# Design review: a 69-residue minibinder against an Asp23 family protein

The target is an Asp23 family, cell envelope-related protein from *Pseudonocardia*; the sequence may be a single domain of it.

Target sequence: MNDIDVTDMNDTDIPVPPESGSCADTTHQAAAAVAAAVRACPLVAGLHPGDRDHTRTDHPDRDPVLGVRLDAGTVVVGVVGYHPTRVEDLARAVRRAVRGLHPDADVTVCVEDMLPTGPEPQ

Starting binder sequence: SLEVRLTHHPGESPEAFAARVIAVLRQNRVRTEEDLRFFGIRIPDANSPEGRRVMAEVNRRIREFLAAQ

Computed backbone of the complex, before any changes:
Amino acid sequence: MNDIDVTDMNDTDIPVPPESGSCADTTHQAAAAVAAAVRACPLVAGLHPGDRDHTRTDHPDRDPVLGVRLDAGTVVVGVVGYHPTRVEDLARAVRRAVRGLHPDADVTVCVEDMLPTGPEPQ
Amino acid sequence: SLEVRLTHHPGESPEAFAARVIAVLRQNRVRTEEDLRFFGIRIPDANSPEGRRVMAEVNRRIREFLAAQ
């Protein structure tokens, strides 16, 4: 809204626009994008916040993003895979998905369980 | 980095969980104790009598598995 009173503005009294998002909003959106990319992997059965619920990104007003934590240059992803997938193949797929969004990220993959049934036939 | 955990589920006997653990280790070509460095076991009620039996059975089966490699 253009409510700025131009007649009151000195050359130096330009109003600061409201921040369009908080740091929490930006971080939550980034984590949600990572979660979506990881969930798209056929080898991923689901995201998992870890047994102590530490692998997550919280927000004061929105549901937390479970299974993704953004730590200063590191992306931590918790996942569940399907046996008989090799864990290195699962980790590689997750890292590729994350690096599609953050090419230089250091990615930690936490495989929190392996279900006894594999993914749908490929 | 990579970390892998395998979780004991409610109603799963110690023997069934241990067999499932060994199946995952075999699928991932674990042959030596060093190869286990990425793997861990989660037992939600680990300090209960059942949790202790589960951990004991898993440890026994892992030792047997490694010895047979």

All structures and binding effects described here were computed, not measured, and may be mistaken.

## 1. Arg42→Leu

The starting design was the first template. The first design carried Arg42→Leu, and its computed binding went down by a large margin, so the template stayed as it was. Arg42 sits on the binder's second strand. In the template it packed against the target's Asp51, formed salt bridges with Asp51 and Glu112, and hydrogen-bonded to the backbone of Glu112. With leucine, the model no longer settled on a trustworthy arrangement, so there are no new contacts to read. The likely reason is charge: leucine cannot pair with two acidic residues.

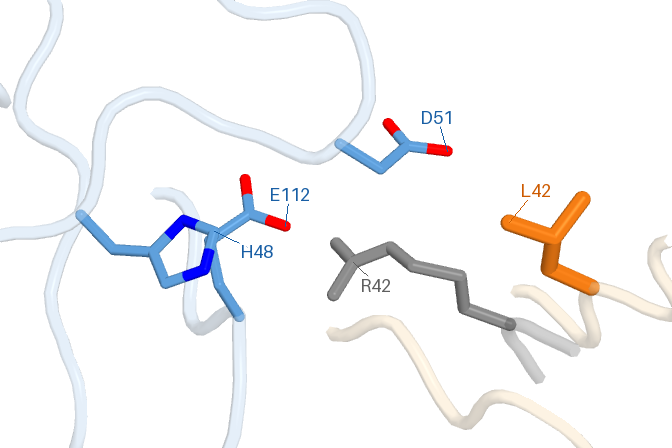
Binder Arg42→Leu near target His48, Asp51 and Glu112, with the old side chain in gray, the new one in orange and the target's residues in blue. In every panel, a dashed line is a polar contact in that particular model; the description keeps to bonds found in a majority of the models.

## 2. Arg5→Gly/Gln27→Asp

This design combined Arg5→Gly on the first strand with Gln27→Asp on the first helix. The pair is predicted to be very harmful, and neither was kept. Arg5 had paired with the target's Val111 and Asp113 backbone to backbone, while its side chain packed on Glu112 and formed a salt bridge with it. Gln27 had packed on His83 and Pro84 and hydrogen-bonded to the backbone of Pro84. No dependable complex was modelled for the double variant. Glycine removes a whole side chain and aspartate is shorter than glutamine, so both sites may have lost contact, but this design cannot divide the blame.

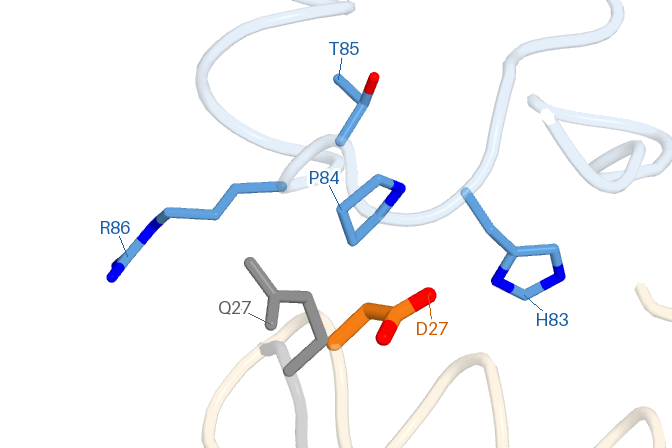
Binder Gln27→Asp, one of the two substitutions, near target His83, Pro84, Thr85 and Arg86.

## 3. Glu3→Thr/Thr7→Val

Two first-strand positions changed here: Glu3→Thr and Thr7→Val. Computed binding went up clearly, and both substitutions were carried into the template. Residue 3 kept its backbone pairing with the target's Val109 and Val111. At position 7, the threonine side chain's hydrogen bond to the backbone of Glu112 disappeared; valine instead packed on Asp113, and its backbone hydrogen-bonded to that residue. Elsewhere, the binder's Ser1 lost its hydrogen bond to Thr108. The contacts do not show which substitution helped, or whether both did.

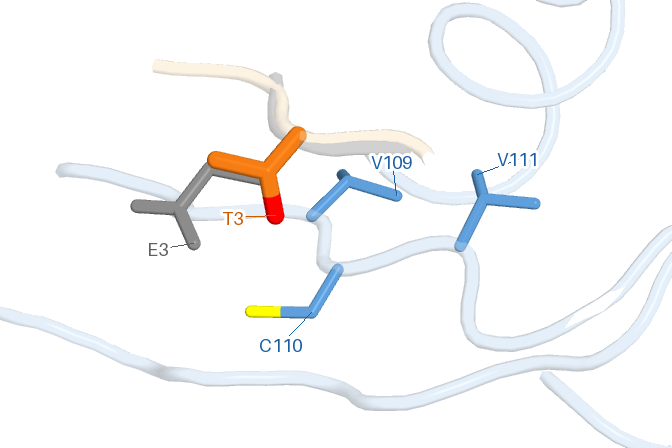
Binder Glu3→Thr, one of the two substitutions, near target Val109, Cys110 and Val111.

## 4. Asp45→Gly

Asp45→Gly changed a binder loop residue with no steady contact to the target, before or after. Even so, it is predicted to be very harmful, and the aspartate was retained. The interface contacts offer no explanation. Since glycine is the most flexible residue, the substitution may have loosened the loop and disturbed the binder's own shape, though nothing in the modelled contacts confirms it. The result is a caution that a residue away from the target is not automatically free to change.

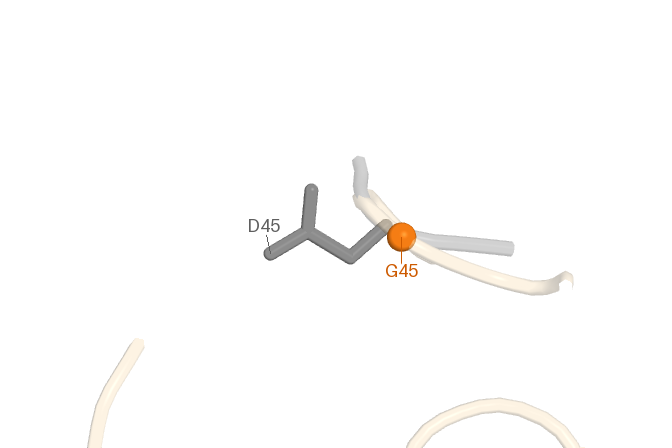
Binder Asp45→Gly in its loop, with no target residue close enough to be drawn.

## 5. Arg5→His

Arg5→His returned to the first strand, this time as a single substitution. Computed binding went up clearly, and histidine joined the template. By this stage, Arg5 had formed salt bridges with the target's Asp51 and Glu112, paired with the backbone of Val111 and packed on Glu112. Histidine gave up both salt bridges but kept the packing and the pairing with Val111, and its backbone also paired with Asp113. The contacts do not fully account for the gain, since losing two salt bridges would ordinarily be expected to cost something. What they do show is that arginine's full charge was not essential here.

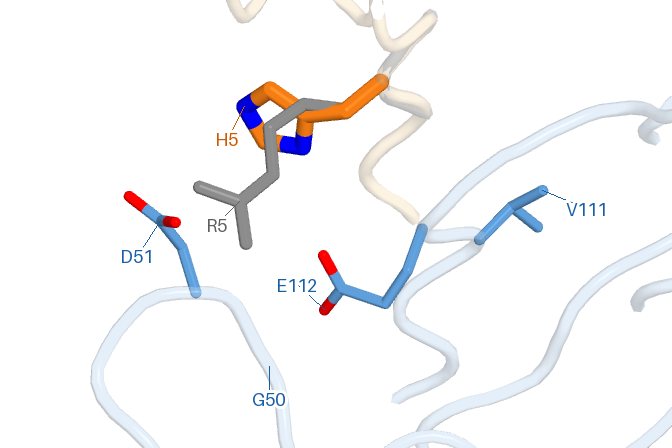
Binder Arg5→His near target Gly50, Asp51, Val111 and Glu112.

## 6. Gln27→Asp

Here Gln27→Asp was tested alone, on the first helix. It is predicted to be very harmful, and glutamine stayed in the template. Gln27 had packed on the target's His83, Pro84 and Arg86 while hydrogen-bonding to the backbone of Pro84. Aspartate still packed on His83 and Pro84 but lost the hydrogen bond and the contact with Arg86. Its shorter side chain probably reaches less far. A new hydrogen bond between the binder's His5 and Glu112 did not make up the predicted loss. This substitution is therefore harmful in the model without any help from a change at position 5.

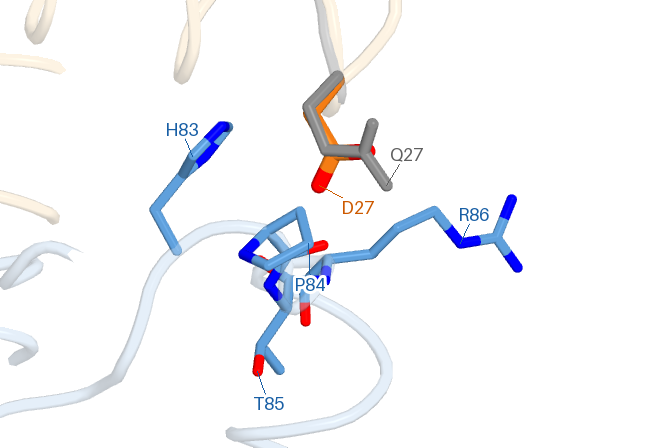
Binder Gln27→Asp near target His83, Pro84, Thr85 and Arg86.

## 7. Phe39→Glu

Phe39→Glu placed an acidic side chain on the second strand. Computed binding went down by a large margin, and phenylalanine was kept. Phe39 had made only slight contact with the target's Val87, and the glutamate version gave no reliable pose to compare. So small a contact seems too little to explain so large a drop. Swapping a large, greasy ring for a charged group may instead have upset packing within the binder, but the interface contacts cannot settle that.

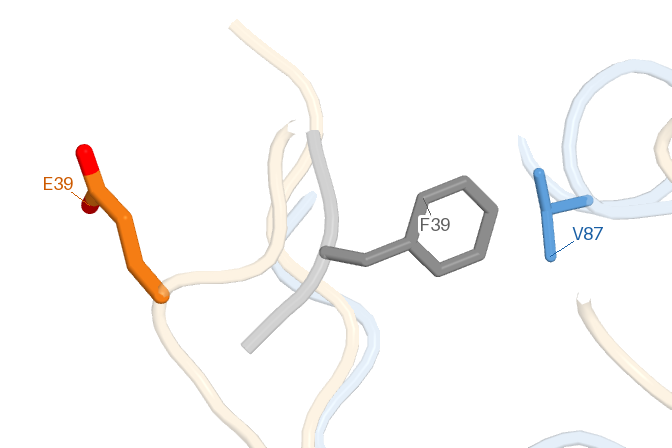
Binder Phe39→Glu, laid onto the earlier design's pose, near target Val87.

## 8. Pro49→Ala

Pro49→Ala altered a residue on the third helix. It is predicted to be harmless: computed binding was essentially unchanged, and the template kept its proline. Neither residue made a steady contact with the target, which fits the neutral result. Unlike Asp45, this position away from the interface appears to tolerate the one small change tried.

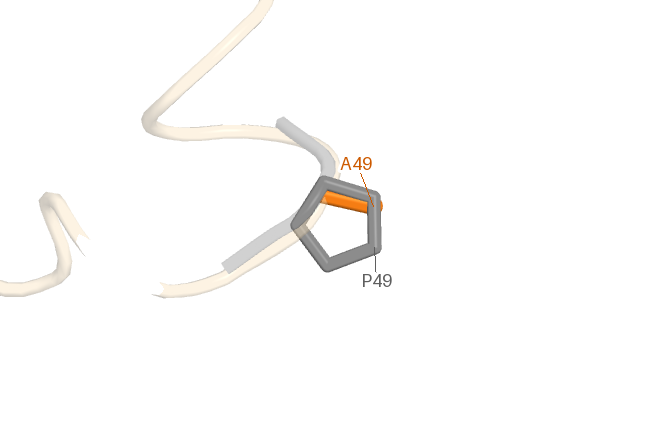
Binder Pro49→Ala on the third helix, with no target residue close enough to be drawn.

## 9. Val4→Tyr/Ala23→Leu

Both substitutions in this design added bulk: Val4→Tyr on the first strand and Ala23→Leu on the first helix. Together they are predicted to be very harmful, and neither was adopted. Val4 had packed on the target's Val87 and Val111, whereas Ala23 had only grazed His83. The model found no convincing pose for the enlarged pair. One or both larger side chains may not fit the space available, but the design does not reveal which one mattered.

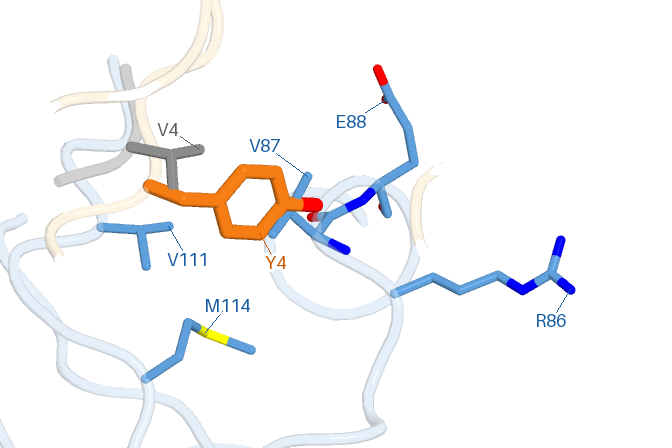
Binder Val4→Tyr, one of the two substitutions, laid onto the earlier design's pose near target Arg86, Val87, Glu88, Val111 and Met114.

## 10. Val7→His

Val7→His put a polar ring near the acidic end of the target site. Computed binding went down, a plain loss rather than a drastic one, and valine remained. Val7 had packed on the target's Asp113 and hydrogen-bonded to it through its backbone. Histidine lost both contacts, gaining hydrogen bonds to Asp51 and to the backbone of Glu112; the binder's His5 also gained one to Glu112. Those additions evidently did not compensate in the model, perhaps because the more polar side chain gave up valine's packing.

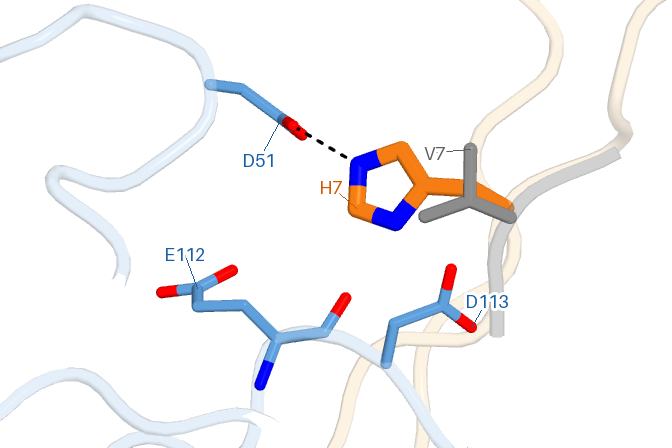
Binder Val7→His near target Asp51, Glu112 and Asp113.

## 11. Leu6→Pro

Leu6→Pro introduced a proline into the first strand. It is predicted to be very harmful, and leucine was retained. Leu6 had packed on the target's Met114, one greasy side chain against another. With proline, the complex could not be placed with confidence. Proline is rigid and lacks the backbone hydrogen that strands commonly use for pairing, so it probably disrupted the strand as well as removing leucine's side chain.

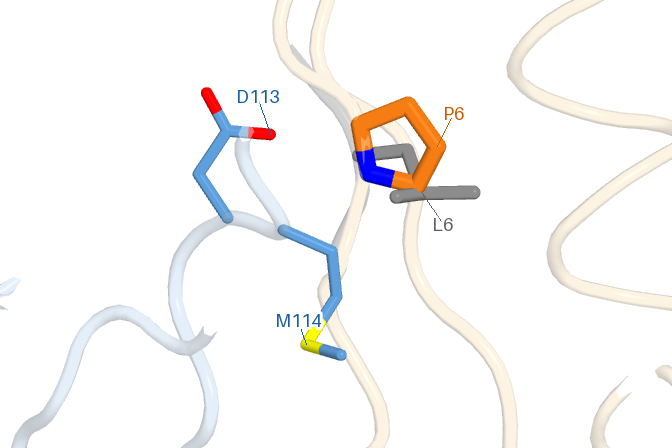
Binder Leu6→Pro, laid onto the earlier design's pose, near target Asp113 and Met114.

## 12. Thr3→Ile/His5→Trp

Two of the template's newer residues were replaced here, through Thr3→Ile and His5→Trp. Computed binding went down by a large margin, and both originals stayed. Thr3 had paired with the backbone of the target's Val109 and Val111; His5 had paired with Val111 and Asp113 and packed on Glu112. No secure pose emerged for the double variant. Both new side chains are larger and less polar, and tryptophan's bulk beside charged Glu112 may be a poor match, but the effects were not separated.

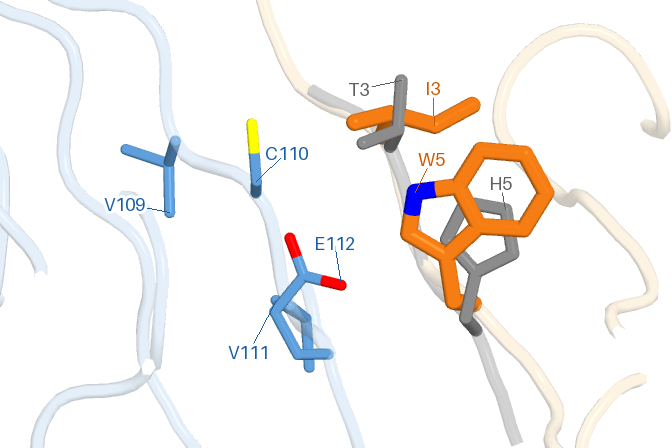
Binder His5→Trp and Thr3→Ile near target Val109, Cys110, Val111 and Glu112.

## 13. Val4→Thr

Val4→Thr exchanged a greasy side chain for a polar one of similar size. It is predicted to be very harmful, so valine stayed. Val4 had packed on the target's Val87 and Val111, and the threonine variant yielded no well-defined complex. Because size hardly changed, the added polarity is the likeliest problem: a hydroxyl group is poorly suited to a spot between two valines.

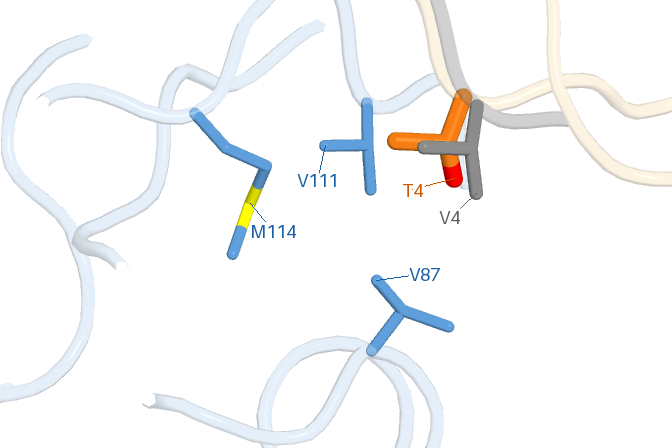
Binder Val4→Thr, laid onto the earlier design's pose, near target Val87, Val111 and Met114.

## 14. Leu2→Lys

Leu2→Lys brought a positive charge to the start of the first strand. Computed binding went down by a large margin, and the template kept leucine. Leu2 had packed on the target's Ala91 and Val109, both nonpolar. The lysine version produced no pose worth interpreting. A charged side chain probably sits badly against that greasy surface.

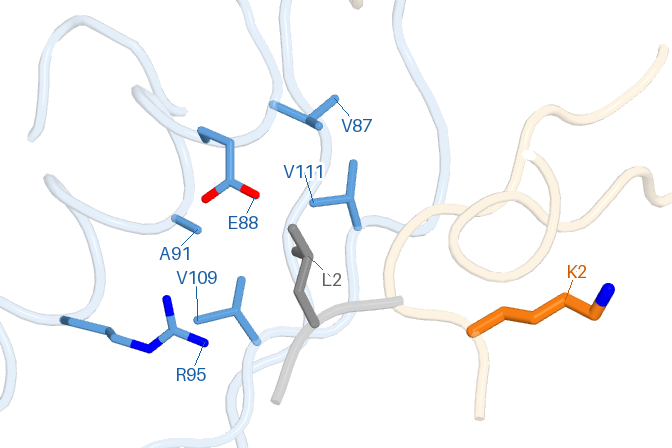
Binder Leu2→Lys, laid onto the earlier design's pose, near target Val87, Glu88, Ala91, Arg95, Val109 and Val111.

## 15. Arg42→Leu

Arg42→Leu was tried again, now in a template carrying Thr3, His5 and Val7. It is again predicted to be very harmful, and arginine stayed. This time the contacts could be compared. Arg42 had packed on the target's Asp51 and formed a salt bridge with Glu112; leucine kept the packing but lost the salt bridge. The binder's His5 gained a hydrogen bond to Glu112, which did not offset the predicted loss. Packing alone seems insufficient where the neighbors are acidic.

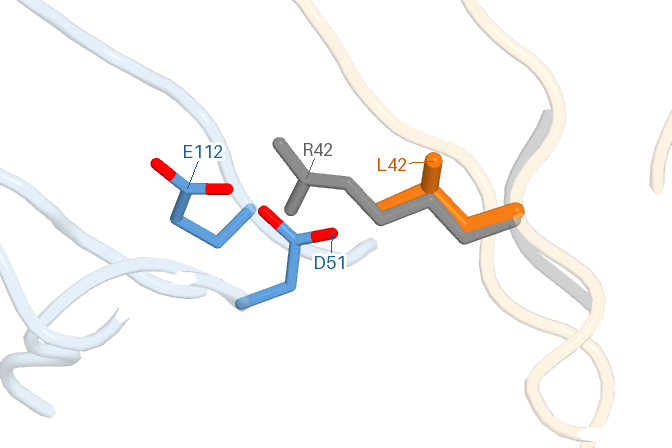
Binder Arg42→Leu, in the updated template, near target Asp51 and Glu112.

## 16. Arg20→Phe

Arg20→Phe replaced a charged residue on the first helix with an aromatic one. Computed binding went up by a large margin, and phenylalanine entered the template. Arg20 had formed a salt bridge with the target's Asp113 and a hydrogen bond to the backbone of Met114. Phenylalanine gave up both and packed on His83, Met114 and Pro116. Its broad, greasy ring probably suits this patch better than arginine's charge did.

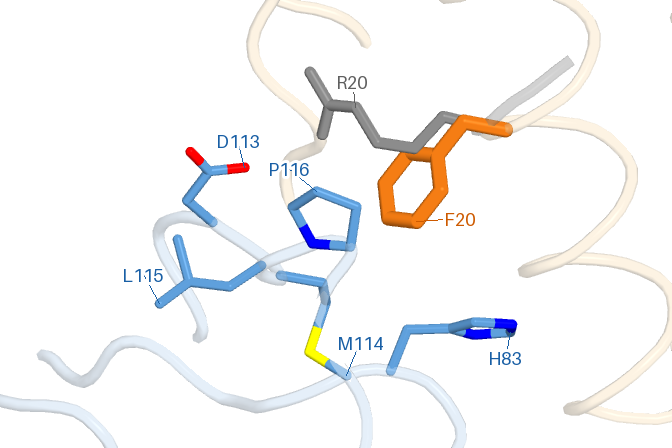
Binder Arg20→Phe near target His83, Asp113, Met114, Leu115 and Pro116.

## 17. Leu2→Gln

Leu2→Gln tested a polar but uncharged side chain at the start of the first strand. It is predicted to be very harmful, and leucine was kept. The contacts at stake were again those with the target's Ala91 and Val109, and again no firm pose resulted. As glutamine carries no charge, polarity by itself may be enough to spoil this greasy contact.

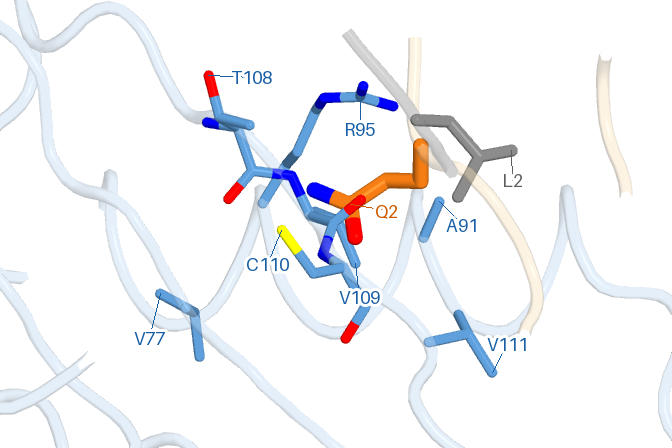
Binder Leu2→Gln, laid onto the earlier design's pose, near target Val77, Ala91, Arg95, Thr108, Val109, Cys110 and Val111.

## The best design and what this target wants

The overall best was the template with Glu3→Thr, Arg5→His, Thr7→Val and Arg20→Phe. Its computed binding is far above that of the starting design, and its modelled interface is confident.

Best binder sequence: SLTVHLVHHPGESPEAFAAFVIAVLRQNRVRTEEDLRFFGIRIPDANSPEGRRVMAEVNRRIREFLAAQ

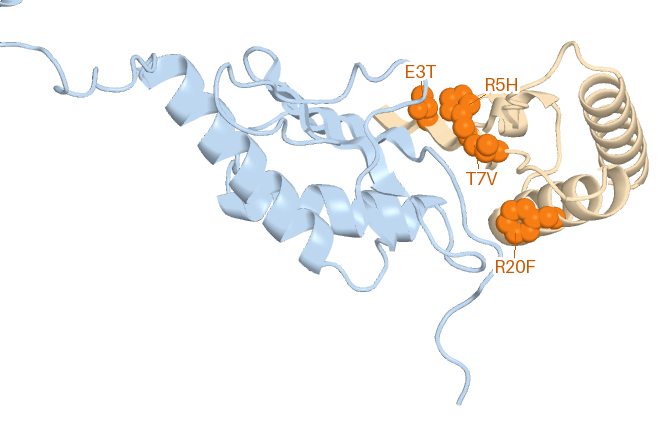
The whole complex, with the target in pale blue, the binder in pale orange and the side chains that differ from the start as orange spheres.

The predictions favor a binder whose first strand pairs with the target strand around Val109 and Val111. Along it, positions 2 and 4 need greasy side chains: leucine against Ala91 and Val109, and valine against Val87 and Val111. Polar replacements at either were predicted to be very harmful. Leucine at 6 packs on Met114, and proline should be avoided there.

Threonine at 3 and valine at 7 arrived together, so their separate merits are unknown, though valine was preferred to histidine at 7. Histidine at 5 was favored over arginine; glycine and tryptophan appeared only in harmful pairs, so the case against them is weaker.

On the first helix, position 20 favors an aromatic side chain against His83, Met114 and Pro116, and position 27 favors glutamine, with the reach to hold the backbone of Pro84. On the second strand, position 42 needs a positive charge facing Asp51 and Glu112; leucine failed there in two templates.

Finally, contact is not the whole story. Asp45 and Phe39 touch the target little or not at all, yet the substitutions tried there were predicted to be costly. Both are best left alone unless a change can be checked against the binder's own fold.